The target is a translation initiation inhibitor.

Target sequence: MQRFKFLRTAISVSVLGAAAVVANAAGAQSPNGVKAVNPPGAIKTTGTWGVASRGGDFVFVAGMRGIDPKTNTLVGGDEARIRQAFLNMKLIAESEGAGLQDCTRIVVYVTDMFRFRPLVNKVQEELWGKEPYPPRTIVEVHRLNQDDIMEVEGTFYAPVRK

Starting nanobody, numbered sequentially along the chain: EVQLVESGGGLVQPGGSLTLSCAASGFTVGDFISAWYRQAPGKKRELVAGITIAGVIRYMDSVKGRFTISRDNAKNSVYLQMNSLRAEDTAVYYCATFQDGPPKRPPIPYELWGQGTLVTVSS

Predicted starting complex, target first:
Amino acid sequence: MQRFKFLRTAISVSVLGAAAVVANAAGAQSPNGVKAVNPPGAIKTTGTWGVASRGGDFVFVAGMRGIDPKTNTLVGGDEARIRQAFLNMKLIAESEGAGLQDCTRIVVYVTDMFRFRPLVNKVQEELWGKEPYPPRTIVEVHRLNQDDIMEVEGTFYAPVRK
Amino acid sequence: EVQLVESGGGLVQPGGSLTLSCAASGFTVGDFISAWYRQAPGKKRELVAGITIAGVIRYMDSVKGRFTISRDNAKNSVYLQMNSLRAEDTAVYYCATFQDGPPKRPPIPYELWGQGTLVTVSS
């Protein structure tokens, strides 16, 4: 009786578990404050993953491949594709106030260490310019999605303050 | 000027042997990753064997135990010893070098390829 009145009157207040969840529409809330990050202009996901998340002062960018964010298709040419993968990561980090110099960690996946590691190094030199470069793990894998050549994930320090 | 020149290809019977040579000029081969790739008709180019600057060696699975890559810094050359050759080893073989990092001094490219040497394994 009063519970129904408060539910109707306080739908926006006491509905933390039910109506607020429905109003959120996107999914379950993180109990410890992990936040989805999905800026305008990022690539569009086609599966069960998000482009990035924030946990406290850190932003975790998903594995980025050389997908043109405007067409959602792979960029042609090995070097240009590798550059686009890093630019896709850079865009997401920048949306949270981090620059490439705030990158605390990258992991790079390639399908041919001899051919593609040098191109990754070239692109990192172009984008970071100078030392220090981020700590990096680079590994060779048998196959990437769409028979792609390279994928990069990164973690960024992006403190929540003004 | 920098280049890689392969030699030693030819016609050989199944079970036979060949040694491929790759002479580097204009740069020190030991400062680079060195590798042999091959391309059969209608197929993509694939890694056969590689040796890193530190001397770590890798082979594709189908050639392990039959092929040996080596590097001779005194002769500025890379070799591929091919034993127990099979029909499926028929391909154009390419020597390649790759930088591992920023260019040291121009004009050494990030990757350099030879022109290739044909190996034909046929009875």

All structures and binding outcomes here are computed predictions, and experiments might show something different.

Q: The first trial makes the change D100W in the binder's CDR3, where D100 forms a salt bridge with target R117. Is this predicted to strengthen or weaken binding?

A: Neither; predicted binding stays about the same, and the starting design remains the baseline. W100 lies against target M113, F114 and R117 and makes a backbone hydrogen bond to R117. These contacts may offset the lost salt bridge.

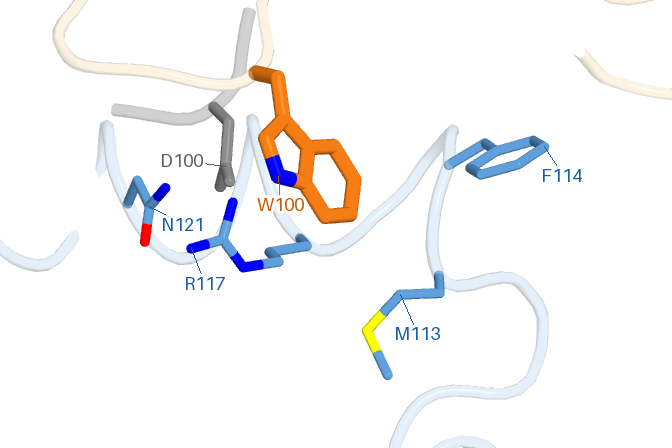
D100W with target M113, F114, R117 and N121, showing the old side chain in gray, the new in orange and target residues in blue. These views use one predicted model apiece and draw its polar contacts as dashes; the text follows the consensus of the predictions, so the two can differ.

Q: Next door in CDR3, Q99 only grazes target P118. Does Q99N improve predicted binding, or is it a liability?

A: It is neutral, so the baseline stands. N99 also just brushes P118, and shortening such a marginal side chain probably matters little.

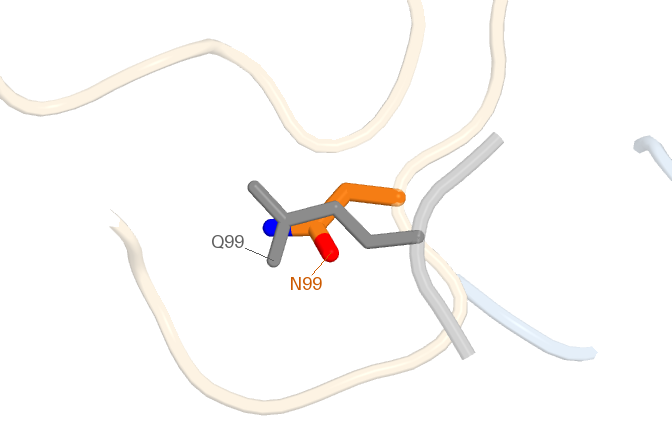
Q99N, with no target residue near enough to be drawn.

Q: I33 in CDR1 rests on target F114, while F98 in CDR3 contacts target F114 and R115. How does I33Y/F98D compare with the baseline in predicted affinity?

A: It falls far short and is dropped. The variant cannot be placed reliably on the target. Both extra bulk and a new charge could disturb the nonpolar packing around F114, and this trial cannot separate them.

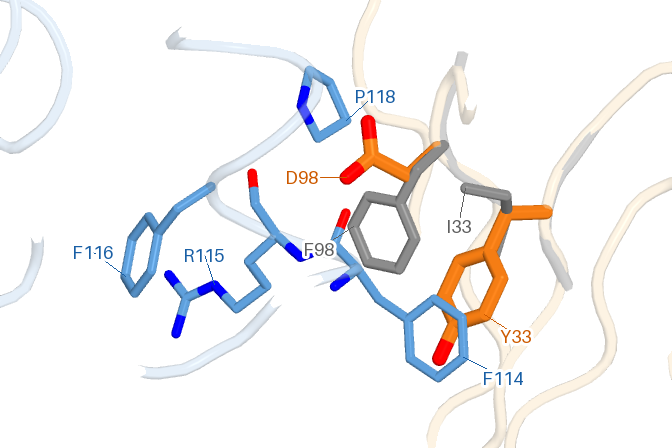
I33Y/F98D laid onto the earlier design's pose, with target F114, R115, F116 and P118.

Q: Y110 in CDR3 leans on target K122 and hydrogen-bonds to target E125. Does Y110T make the binder stickier?

A: Yes, it is predicted to be stickier and becomes the baseline. T110 sits against target P118. Its short, branched side chain may fit this helical surface better than a large ring, even without the hydrogen bond.

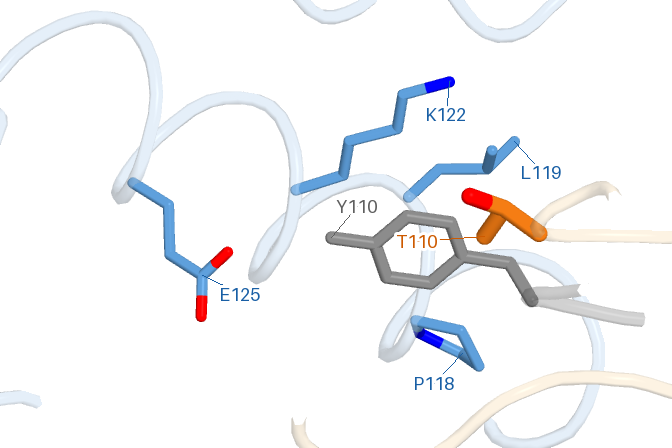
Y110T with target P118, L119, K122 and E125.

Q: F32 in CDR1 has no consistent target contact, and E111 in CDR3 only skims target R115 and L119. Is binding enhanced by F32V/E111S?

A: Yes, predicted binding is enhanced, and both changes join the baseline. V32 still lacks a steady contact, S111 skims the same residues, and binder K44 loses its salt bridge to target D147. The contacts do not explain the gain, and neither change can be credited alone.

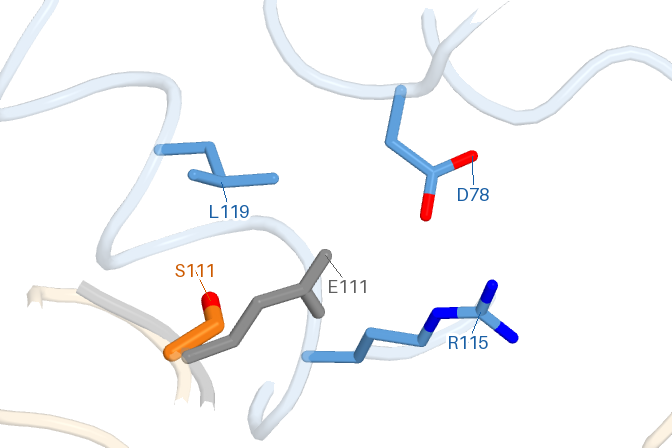
E111S with target D78, R115 and L119.

Q: In CDR2, G50 just reaches target F114 and T52 presses against it. Does G50A/T52A render the binder less effective?

A: Yes, it is predicted to bind less effectively, and the pair is discarded. A50 now contacts F114, but A52 no longer holds onto the target. The added methyl may crowd the ring or fail to make up for the missing threonine.

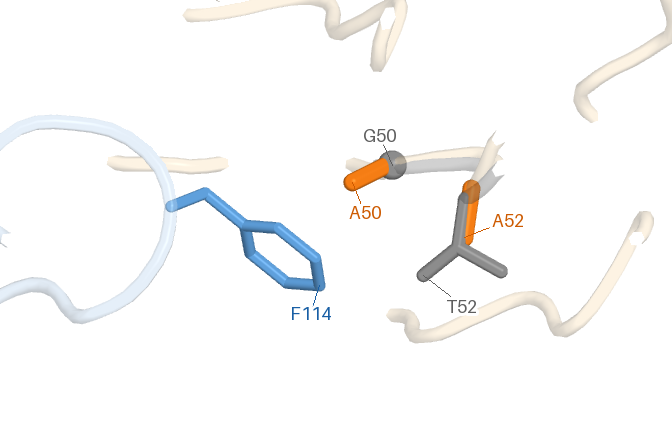
G50A/T52A with target F114.

Q: In the baseline's CDR3, T110 touches target P118, L119 and K122, and S111 grazes target R115 and L119. Is T110D/S111K predicted to strengthen or weaken binding?

A: It is predicted to weaken it greatly, so the baseline holds. No dependable bound arrangement emerges. Aspartate may suit the nonpolar P118 and L119 poorly, and lysine may be repelled by R115.

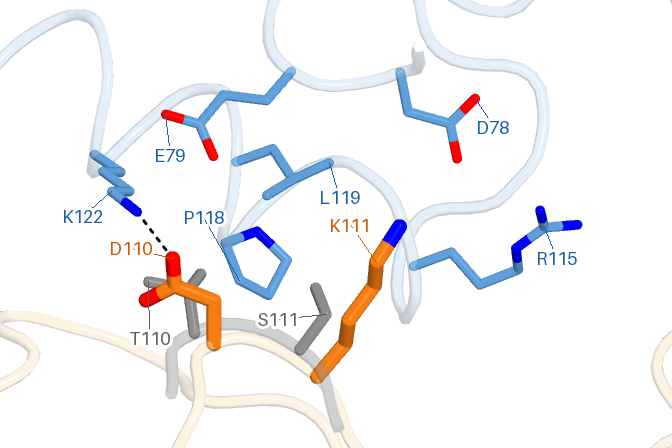
T110D/S111K with target D78, E79, R115, P118, L119 and K122.

Q: This trial makes T110D alone, at the same contact with target P118, L119 and K122. Does it improve binding, or is it a liability?

A: It is a predicted liability, and T110 stays. D110 gains a salt bridge with target K122 but lies near the negative target E79, while binder R58 loses contact with target F114. Repulsion and lost packing probably outweigh the new bridge. The setback is smaller than with T110D/S111K, suggesting that S111K adds harm in that pair.

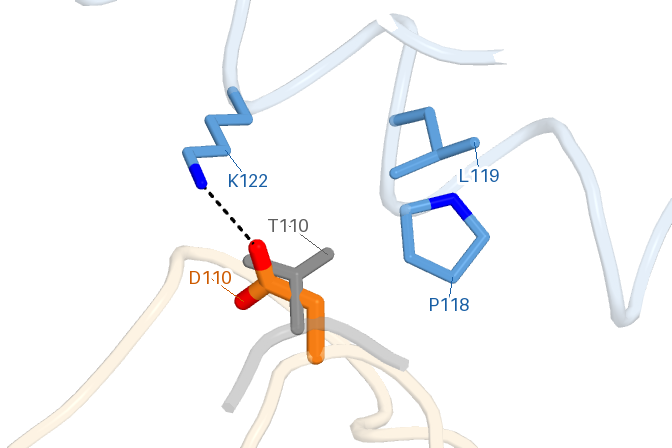
T110D with target P118, L119 and K122.

Q: In CDR3, F98 lies against target F114, R115 and P118, and D100 pairs with target R117. How does the computed affinity of F98L/D100R compare with the baseline's?

A: It falls far below, and neither change is kept. The variant has no trustworthy placement on the target. Losing the aromatic ring and putting a positive charge beside R117 are both plausible causes.

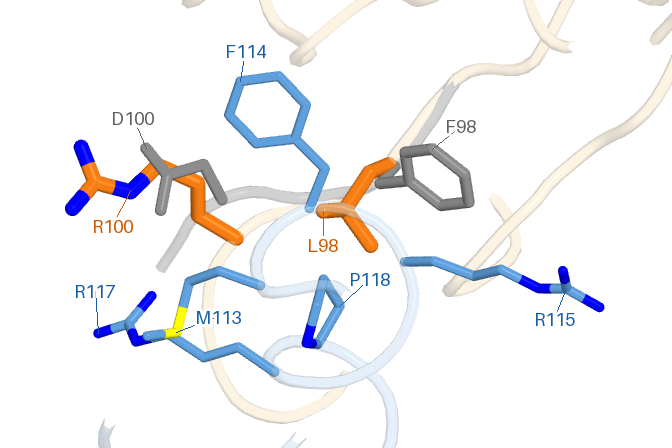
F98L/D100R laid onto the earlier design's pose, with target F114, R115, R117 and P118.

Q: A54 in CDR2 makes no lasting contact with the target. Does A54D make the binder stickier?

A: Yes, it is modelled as stickier and enters the baseline. D54 makes no lasting contact either, so the contacts leave this unexplained. Longer-range attraction to the target's positively charged helix is one possibility.

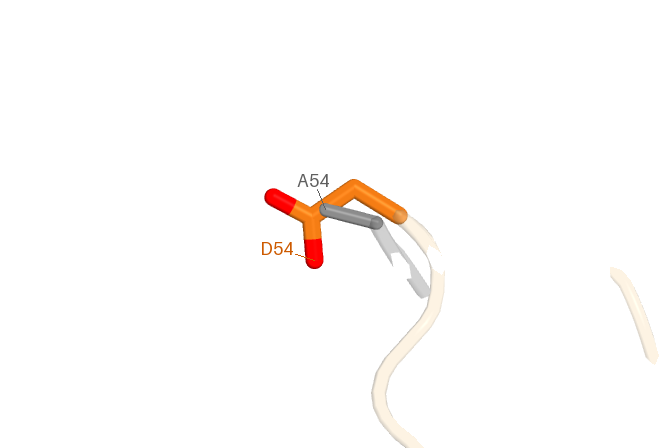
A54D, with no target residue near enough to be drawn.

Q: The CDR3 ring of F98 rests on target F114 and R115. Is binding enhanced by F98E?

A: No, predicted binding is sharply diminished, and F98 stays. No reliable complex is predicted. Although glutamate could in principle pair with R115, this spot seems to need a broad nonpolar surface.

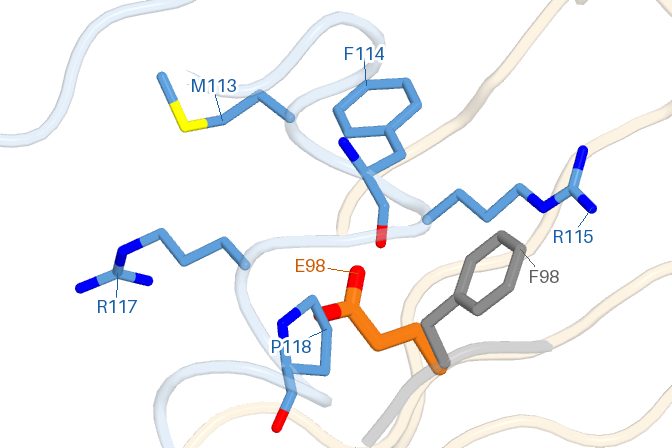
F98E laid onto the earlier design's pose, with target F114, R115, R117 and P118.

Q: Besides its salt bridge to target R117, D100 in CDR3 now touches target P118 and hydrogen-bonds to target N121. Does D100F render the binder less effective?

A: Yes, it is expected to bind less well, so D100 is retained. F100 merely brushes R117. It apparently gives up the polar contacts without the compensating packing that tryptophan finds in the first trial, though that trial uses a different baseline.

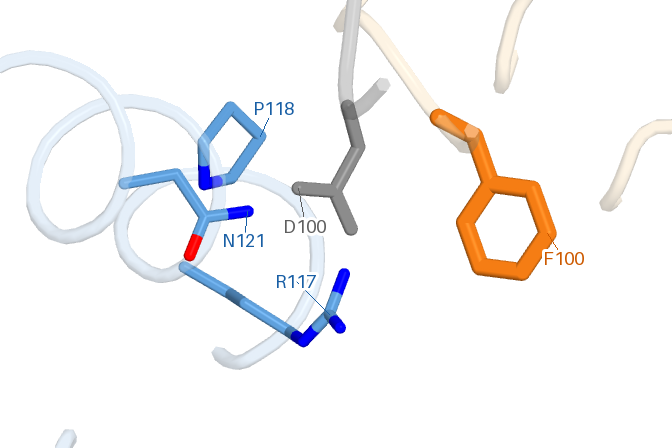
D100F with target R117, P118 and N121.

Q: G50 in CDR2 makes only glancing contact with target F114. Is G50F predicted to strengthen or weaken binding?

A: It is predicted to weaken it severely, and glycine remains. The variant cannot be positioned with confidence. Having no side chain, G50 probably leaves room for the target's ring, which a second ring would obstruct.

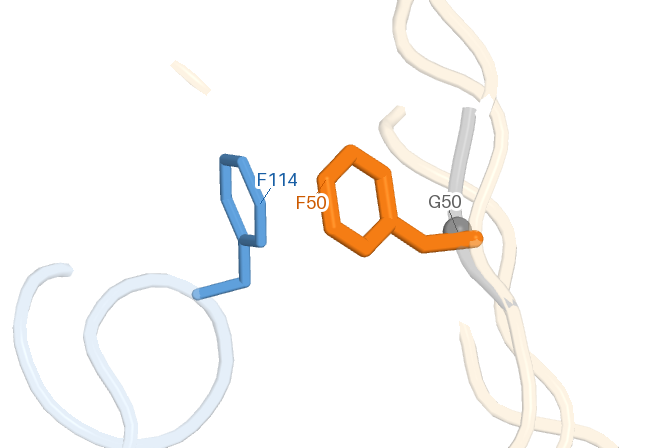
G50F with target F114.

Q: This trial makes F98L by itself, where CDR3 meets target F114 and R115. Does it improve binding, or is it a liability?

A: It is a large predicted liability and is not kept. L98 still touches F114 and R115, so the contact partners alone do not explain the loss. A flat aromatic face may cover them better than a branched chain. This change could be enough to account for the F98L/D100R result.

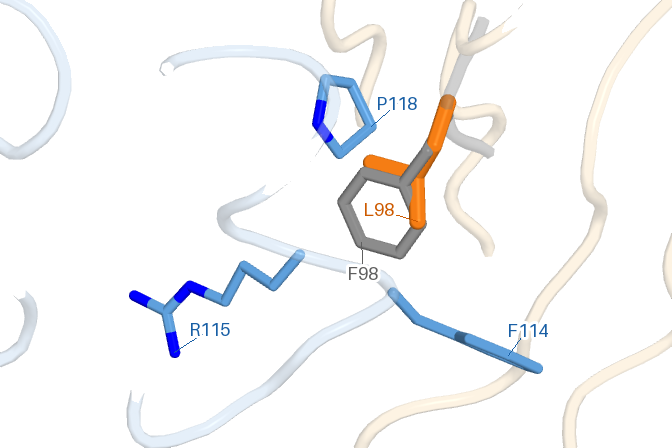
F98L with target F114, R115 and P118.

Q: T110 in CDR3 sits among target P118, L119 and K122. How does T110W compare with the baseline in predicted affinity?

A: It falls far short, leaving the baseline unchanged. W110 touches P118 and K122 but not L119, and binder D100 loses its contact with target P118 and its hydrogen bond to target N121. The bulky ring may displace the loop, consistent with threonine also outperforming tyrosine here.

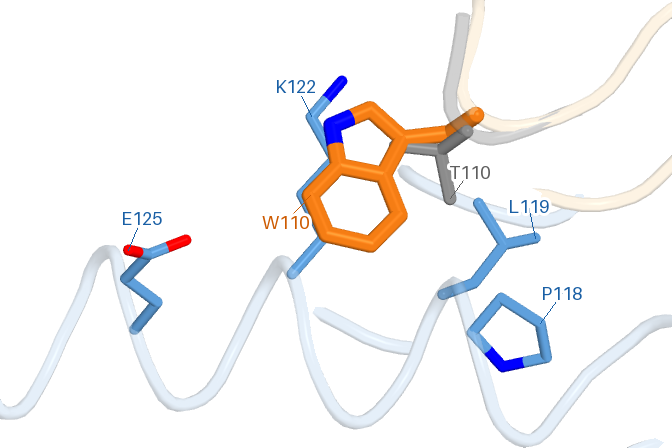
T110W with target P118, L119, K122 and E125.

The best design carries F32V/A54D/Y110T/E111S and is predicted to bind far better than the start, with moderate confidence in its modelled interface.

Final sequence: EVQLVESGGGLVQPGGSLTLSCAASGFTVGDVISAWYRQAPGKKRELVAGITIDGVIRYMDSVKGRFTISRDNAKNSVYLQMNSLRAEDTAVYYCATFQDGPPKRPPIPTSLWGQGTLVTVSS

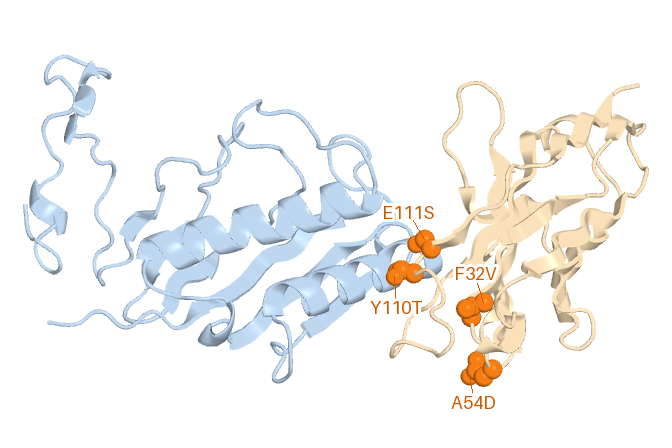
The final complex, with the target in pale blue, the binder in pale orange and the side chains changed by F32V/A54D/Y110T/E111S as orange spheres.

The predictions favor a binder that surrounds target F114 and follows the helical surface through K122. Binder I33, L47, T52, R58 and F98 supply the packing around F114, with an aromatic ring strongly preferred at 98 and open space at G50. Binder Y37, F98 and W113 lie against target R115. At binder position 110, compact, uncharged threonine does best against target P118, L119 and K122.

Polar contacts complete the modelled site. Binder D100 pairs with target R117 and hydrogen-bonds to target N121, although tryptophan is tolerated there in the starting design. Binder Y37 hydrogen-bonds to target D112, binder R58 pairs with target E140, and the bridge from binder K44 to target D147 is present again in the final complex, though no trial changes these three binder residues.

The predictions also favor A54D and the F32V/E111S pair, for reasons the contacts do not reveal. They disfavor leucine or an acidic residue at binder position 98, phenylalanine at 50 or 100, the G50A/T52A pair, and a large ring or a negative charge at 110.